Mutational analysis of a nanobody designed against an acidic protein surface

The site posed the problem of covering hydrophobic side chains set among carboxylates, which are costly to remove from water unless they gain polar partners. The target was a dinitrogenase iron-molybdenum cofactor biosynthesis domain-containing protein from Methanobacteriales, and the binder was a 126-residue nanobody. All structures and binding outcomes were computed, and none came from measurement.

Target sequence: MKIAVATSDQVNTDHFGRAKGFAIYQWDGDELEFVEYLPTNINPEEKHQWQKGLSILGDCEVIIAAQVGMKAKYGIKKANLKLVEEEGTVEEVLERFIKHEKFMSNL

Starting nanobody: QVQLVESGGGLVQAGGSLRLSCAASGRTSSLKAMGWFRQAQGKEREFVATISLRVGIRYYTNSVKGRFTISRDDATNTVYLQMNSLKPEDTAIYYCAAALQEIGPWSLQEPNFDYWGQGTQVTVSS

Here is the predicted structure of the unmutated complex.
């Protein structure tokens, strides 16, 4: 499972459409590995930048972002991607996500 | 007030495997990450792998991905580096390092690590 976290400073989650990039993680059900940081090359002064972010997330299954605009939510849903809206540090939001996924997998 | 002791270095033929260990002692409850750096002769010390101690996020330099695996044992405050498919360019002194701050891809440089071991030599013959 690949997880994309919207972040501009690689410390805190950021708004999906305005983040400077995505930190990509691989989750295998037990272990979590950082894969890469993918910059989006967005211009924060332009509208509709969320489409650039979504276009680079190829094989990701989960998107974590601090906030997501309504148009981006529809785009993510149409792409069959799981969206988690959560503020915090990248490590905090990943910790909560992994704990939730482990809990759900024990059913 | 943290001491790091590496072990497991040695001489191995190319394609072989070694497992490095790093035991942490002292005030280890404040540590946020542990990992490995290496220094080849005539080169600067470089990041190899690290693991965050809160979540267990693993970070690797690109040249070791798929060949090296970092792991930890919380009961003994020990991290391991399993090194498979070793190449002559992996020859270096391997240093254990530990950080008091949380690490990520932005913080995999020497100044972000607060404690260092004395190093263990790994030599890979062709």
């Amino acid at each position: 499972m690949k997880i994309a976290v919207a972040t501009s400073d690689q410390v805190n989650t950021d708004h999906f459409g305005r983040a400077k990039g995505f930190a990509i993680y691989q989750w295998d059900g037990d272990e979590l590995e950082f894969v890469e940081y993918l910059p989006t090359n967005i211009n924060p002064e332009e509208k509709h930048q969320w489409q650039k972010g979504l276009s680079i997330l190829g094989d990701c299954e989960v998107i974590i972002a601090a906030q997501v605009g309504m148009k981006a939510k529809y785009g993510i849903k149409k792409a069959n991607l799981k969206l988690v809206e959560e503020e915090g540090t990248v490590e905090e939001v990943l910790e909560r996500f992994i704990k939730h996924e482990k809990f759900m997998s024990n059913l | 007030q943290v001491q790091l002791v590496e072990s497991g270095g040695g001489l191995v033929q190319a394609g072989g495997s070694l497992r490095l260990s790093c035991a942490a002692s002292g005030r280890t409850s404040s540590l946020k990450a542990m990992g490995w750096f290496r220094q080849a002769q005539g080169k600067e010390r470089e990041f190899v792998a690290t693991i965050s101690l809160r979540v267990g996020i693993r970070y690797y330099t690109n040249s070791v991905k798929g060949r090296f695996t970092i792991s930890r044992d919380d009961a003994t405050n020990t991290v391991y580096l399993q090194m498979n498919s070793l190449k002559p360019e992996d020859t270096a002194i391997y240093y254990c390092a530990a950080a008091l701050q949380e690490i990520g891809p932005w913080s995999l440089q020497e100044p972000n690590f607060d404690y260092w071991g004395q190093g263990t030599q790994v030599t890979v013959s062709s």

Numbering ran sequentially along each chain, without an antibody scheme. Initially, the binder's CDR2 loop spanned a target helix carrying Glu91 and Glu95 and a strand carrying Leu32 and Phe34. CDR3 reached Phe34 and the target loop around Gln10. Each step mutated the incumbent, the best design up to that point.

Step 1. The predicted binding outlook for S52Q was negative. In CDR2, Ser52 had only grazed target Glu91, whereas glutamine hydrogen-bonded to it and lay against it. Binder Trp106 also gained a hydrogen bond to target Gln10, but binder Ile57 lost contact with Glu91, suggesting that the longer side chain disturbed its neighbours.

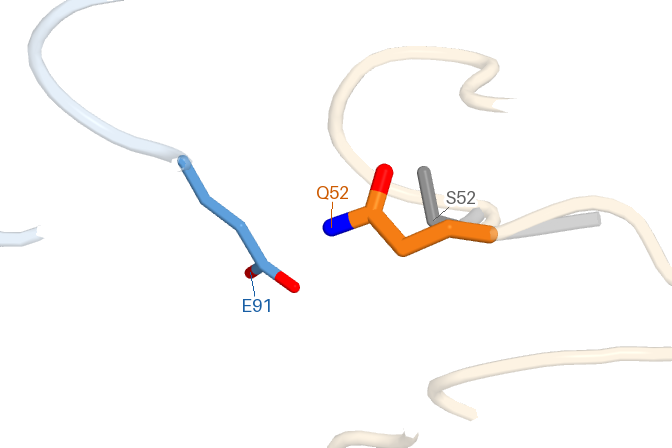
S52Q beside target Glu91, with the old side chain in gray, the new one in orange and the target in blue. Only one of the repeated predictions is pictured each time, with dashes for its possible hydrogen bonds; some don't hold up in repeat predictions, and the text doesn't count them.

Step 2. According to the model, I57D+R58K likely diminished binding greatly. In CDR2, Ile57 had rested against target Tyr25, Leu32 and Glu91, while Arg58 formed a salt bridge with target Glu31 and paired its backbone with Leu32 and Phe34. The variant could not be placed reliably. A carboxylate among hydrophobic and acidic neighbours was a plausible cause, although the mutations were not separated.

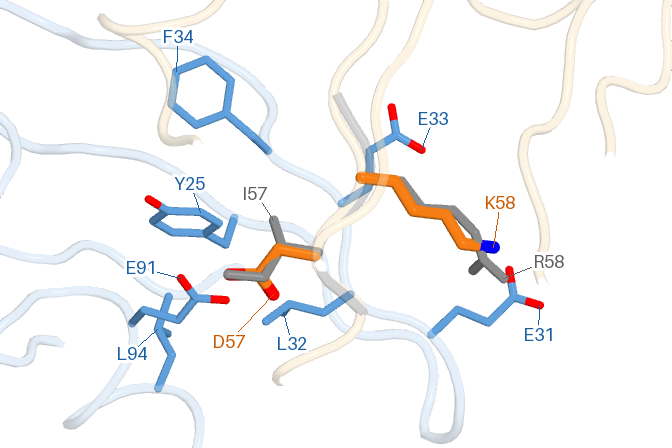
I57D+R58K laid onto the earlier pose, with target residues including Tyr25, Glu31, Leu32 and Glu91.

Step 3. In prediction, R54L+E102H seemed to hurt binding severely. In CDR3, His102 replaced a like-charge approach to target Glu91 with a hydrogen bond. In CDR2, however, Leu54 scarcely reached the helix, and the loss of arginine's salt bridge with target Glu95 may have outweighed any gain.

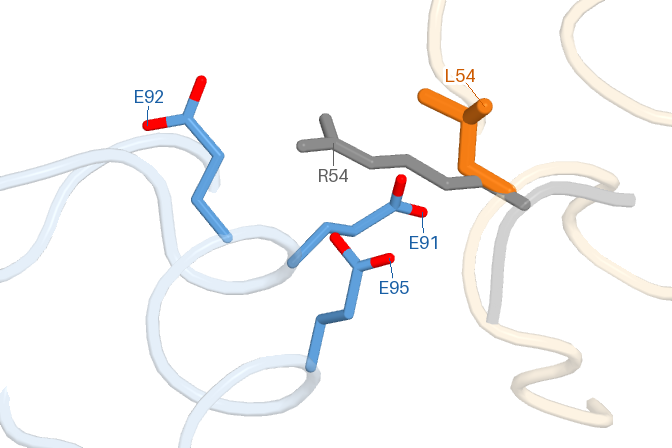
R54L with target Glu91, Glu92 and Glu95.

Step 4. For W106N, the computed binding outlook was positive, and the variant became the incumbent. The CDR3 tryptophan had covered target Gln10 and Val11. Asparagine kept the Gln10 contact and hydrogen-bonded to the backbone of target Asp9, so a small amide appeared to suit this largely polar loop better.

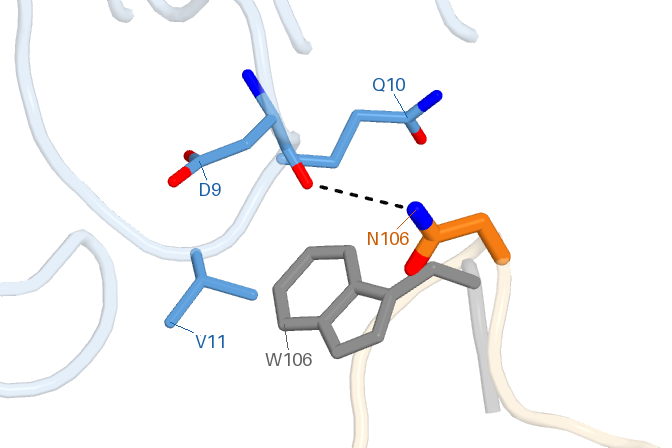
W106N with target Asp9, Gln10 and Val11.

Step 5. The model indicated that G56R likely left binding about the same, and the incumbent was retained. Both glycine and arginine at this CDR2 position made only marginal contact with target Leu32, and the added charge found no acidic partner.

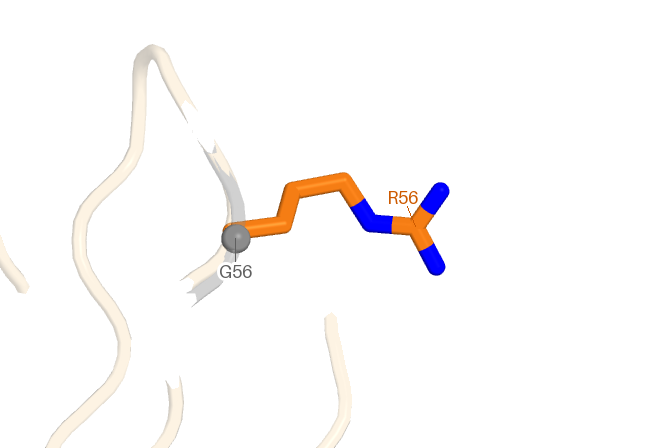
G56R, with no target residue close enough to be drawn.

Step 6. Y59G seemed to hurt predicted binding. Removing this CDR2 ring abolished its contact with target Phe34. Binder Arg54 and Val55 gained interactions with target Glu91, but these apparently could not offset the lost aromatic packing or the flexibility that glycine introduced.

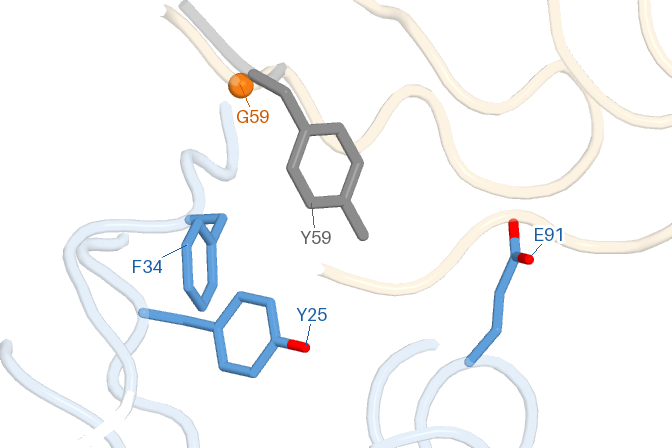
Y59G with target Tyr25, Phe34 and Glu91.

Step 7. The modelled binding outlook for P105R was strongly negative. Proline and arginine at this CDR3 position both lay against target Gln10 and Phe34, so the contacts did not explain the decline.

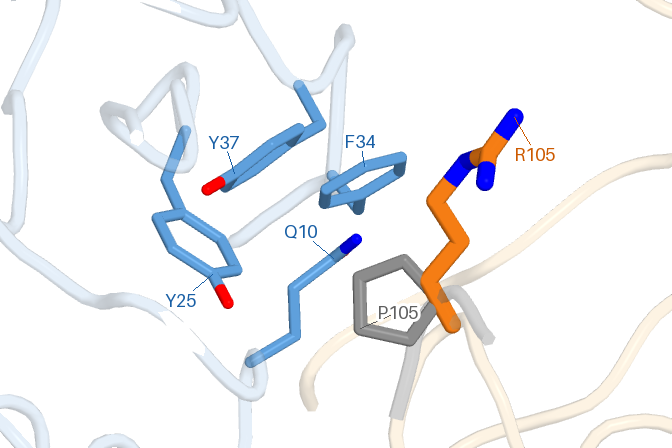
P105R with target Gln10, Tyr25, Phe34 and Tyr37.

Step 8. By the model's account, V55L likely diminished binding. The larger CDR2 side chain kept its contact with target Glu95 but exchanged Glu91 for Leu94, and binder Arg54 gained a salt bridge with Glu91. Compact valine may have fitted the helix better, though the contacts showed no clear penalty.

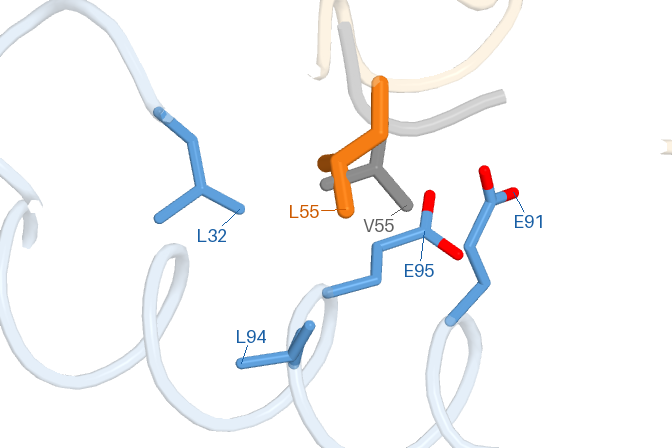
V55L with target Leu32, Glu91, Leu94 and Glu95.

Step 9. As computed, I57V+Y59L seemed to hurt binding badly. Val57 still met target Tyr25 and Leu32 but no longer reached Glu91, while Leu59 stayed against Phe34. In CDR3, Pro105 and Asn106 both lost their packing with target Gln10. This suggested that side-chain shape in CDR2 influenced how both loops sat, although neither mutation could be singled out.

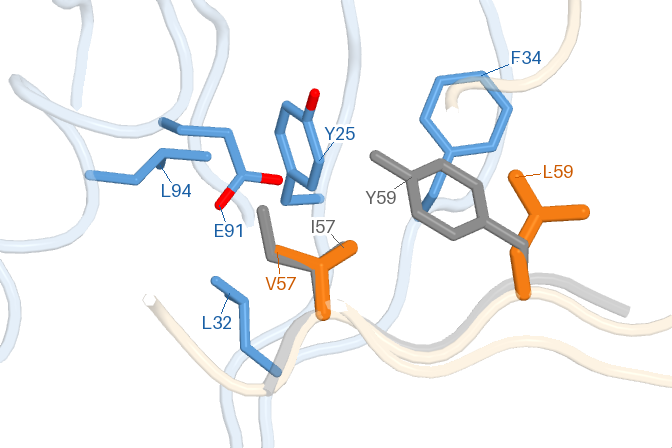
I57V+Y59L with target Tyr25, Leu32, Phe34, Glu91 and Leu94.

Step 10. R58E+E102R had a strongly negative predicted outlook, and no dependable binding geometry emerged. Arg102 could in principle have relieved the repulsion between binder Glu102 and target Glu91. Glu58, however, put an acid where arginine had paired with target Glu31, which may have been the greater cost.

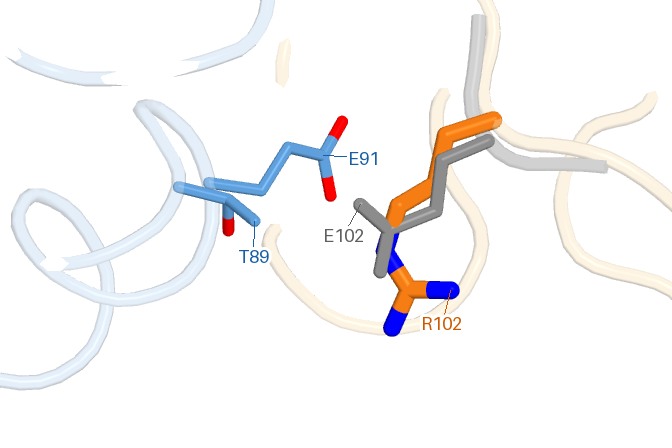
E102R laid onto the earlier pose, with target Thr89 and Glu91.

Step 11. According to the model, I103V+P105D likely enhanced binding, and both CDR3 mutations joined W106N in the incumbent. Residue 103 remained at the fringe of target Glu91. Asp105 kept proline's contact with target Phe34 and replaced its packing against Gln10 with a hydrogen bond from its own backbone, which, unlike proline's, had an amide hydrogen.

Binder Arg54, Val55 and Ile57 each gained a contact, while framework Lys65 lost its hydrogen bond to target Val35. The backbone bond was a plausible source of the benefit, but neither mutation was tested alone.

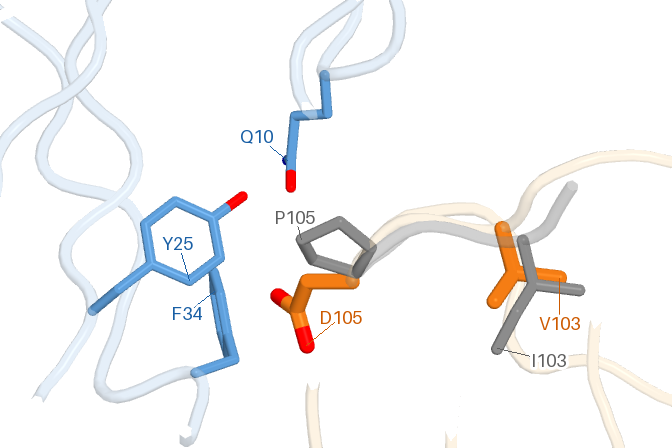
I103V+P105D with target Gln10, Tyr25 and Phe34.

Step 12. S52T seemed to help predicted binding and was carried forward. Ser52 by then hydrogen-bonded to target Glu91, and threonine preserved that bond while adding packing. The backbones of binder Arg54 and Val55 also bonded to Glu91, and Val55 reached target Leu94. Binder Ile57 and Glu102 lost packing with Glu91, and Asn106 lost its bond to target Asp9. Unlike the longer glutamine, threonine appeared to settle CDR2 around the glutamate.

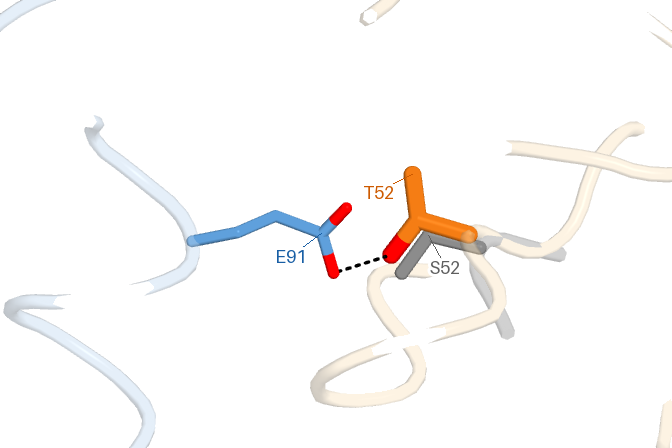
S52T with target Glu91.

Step 13. The computed binding outlook for G56W was negative. Tryptophan hardly engaged target Leu32, and despite some CDR3 gains, the new backbone bonds to Glu91 and binder Val55's contact with Leu94 disappeared. Because arginine had been tolerated in an earlier incumbent, the cause may have been the bulky ring or the newly settled loop, rather than a strict need for glycine.

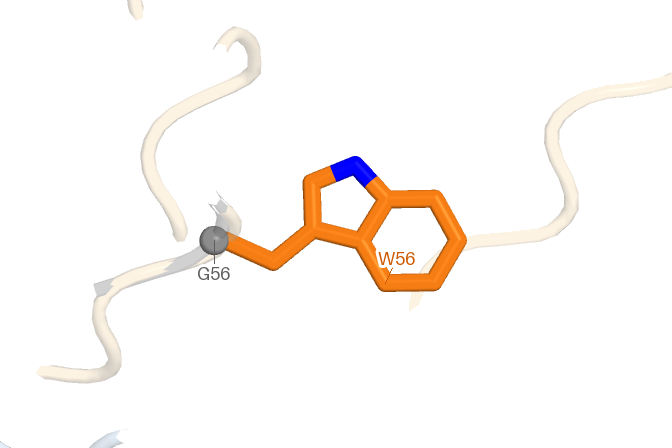
G56W, with no target residue near enough to appear.

Step 14. The model suggested that E102H+D105Y likely diminished binding. His102 removed the like charge near target Glu91 and added contact with Thr89, while Tyr105 retained the interactions with Gln10 and Phe34. Binder Ile57 regained Glu91, but Val55 lost target Leu94. These mixed changes gave no clear explanation.

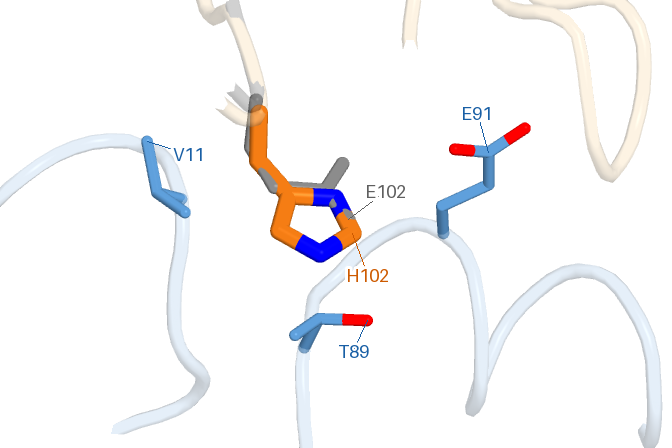
E102H with target Val11, Thr89 and Glu91.

Step 15. In prediction, Y59H seemed to hurt binding severely. Histidine still lay against target Phe34, but binder Arg54 and Val55 lost their respective contacts with target Glu92 and Leu94. Together with the glycine and leucine variants, this suggested that tyrosine's larger ring mattered beyond simply touching Phe34.

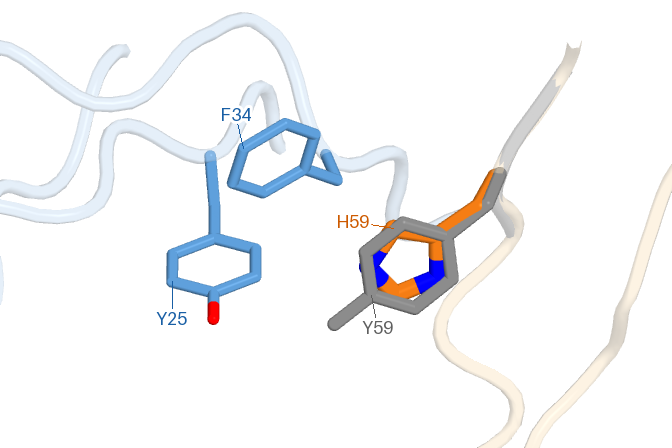
Y59H with target Tyr25 and Phe34.

Step 16. For R58M+D105A, the predicted binding outlook was strongly negative. Met58 kept the backbone pairing with the target strand and touched Glu33 as well as Glu31, while Ala105 lost the backbone bond to Gln10. Despite gains elsewhere, binder Arg54 lost its backbone bond to target Glu91, and Val55 lost target Leu32 and Leu94. Arg58 no longer formed a salt bridge in the incumbent, so any benefit from its charge was probably longer-range. The two mutations' effects could not be separated.

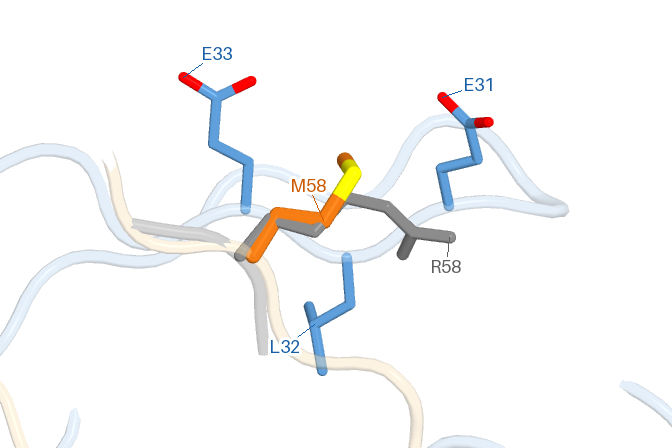
R58M with target Glu31, Leu32 and Glu33.

The best design was the incumbent from step 12, carrying S52T+I103V+P105D+W106N. It was predicted to bind far better than the starting nanobody, and its interface was modelled with confidence.

Final nanobody: QVQLVESGGGLVQAGGSLRLSCAASGRTSSLKAMGWFRQAQGKEREFVATITLRVGIRYYTNSVKGRFTISRDDATNTVYLQMNSLKPEDTAIYYCAAALQEVGDNSLQEPNFDYWGQGTQVTVSS

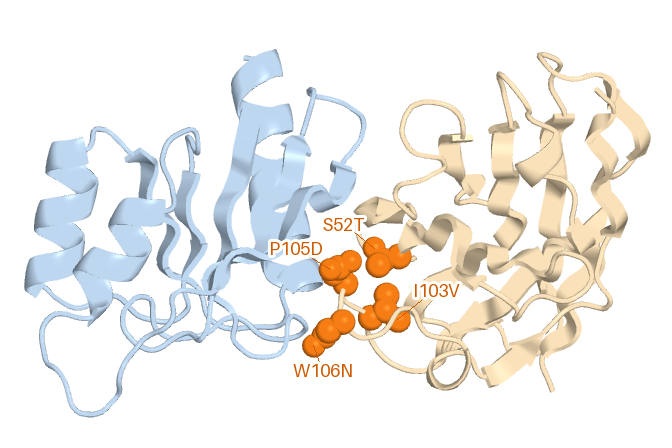
The final complex, with the target in pale blue, the binder in pale orange and side chains that differ from the start as orange spheres.

Overall, the predictions favored an interface carried by CDR2. Against the target helix, they preferred a small hydroxyl-bearing Thr52 beside Glu91, a positive Arg54 paired with Glu95, and a compact Val55, with backbone hydrogen bonds also engaging Glu91. Against the target strands, they favored hydrophobic Ile57 on Tyr25 and Leu32, Arg58 beside Glu31 with its backbone paired to the strand, and aromatic Tyr59 on Phe34. In CDR3, they preferred small polar residues, Asp105 and Asn106, near target Gln10. The evidence for Arg54, Ile57, Arg58 and Asp105 came only from paired mutations.

The predictions disfavored longer side chains at binder positions 52 and 55, tryptophan at 56, arginine at 105, and every replacement tried for Tyr59. Both variants that put an acid into CDR2 lost a reliable pose, yet neither single mutation to arginine improved predicted binding. Close fit and well-placed hydrogen bonds appeared to serve this acidic surface better than added positive charge.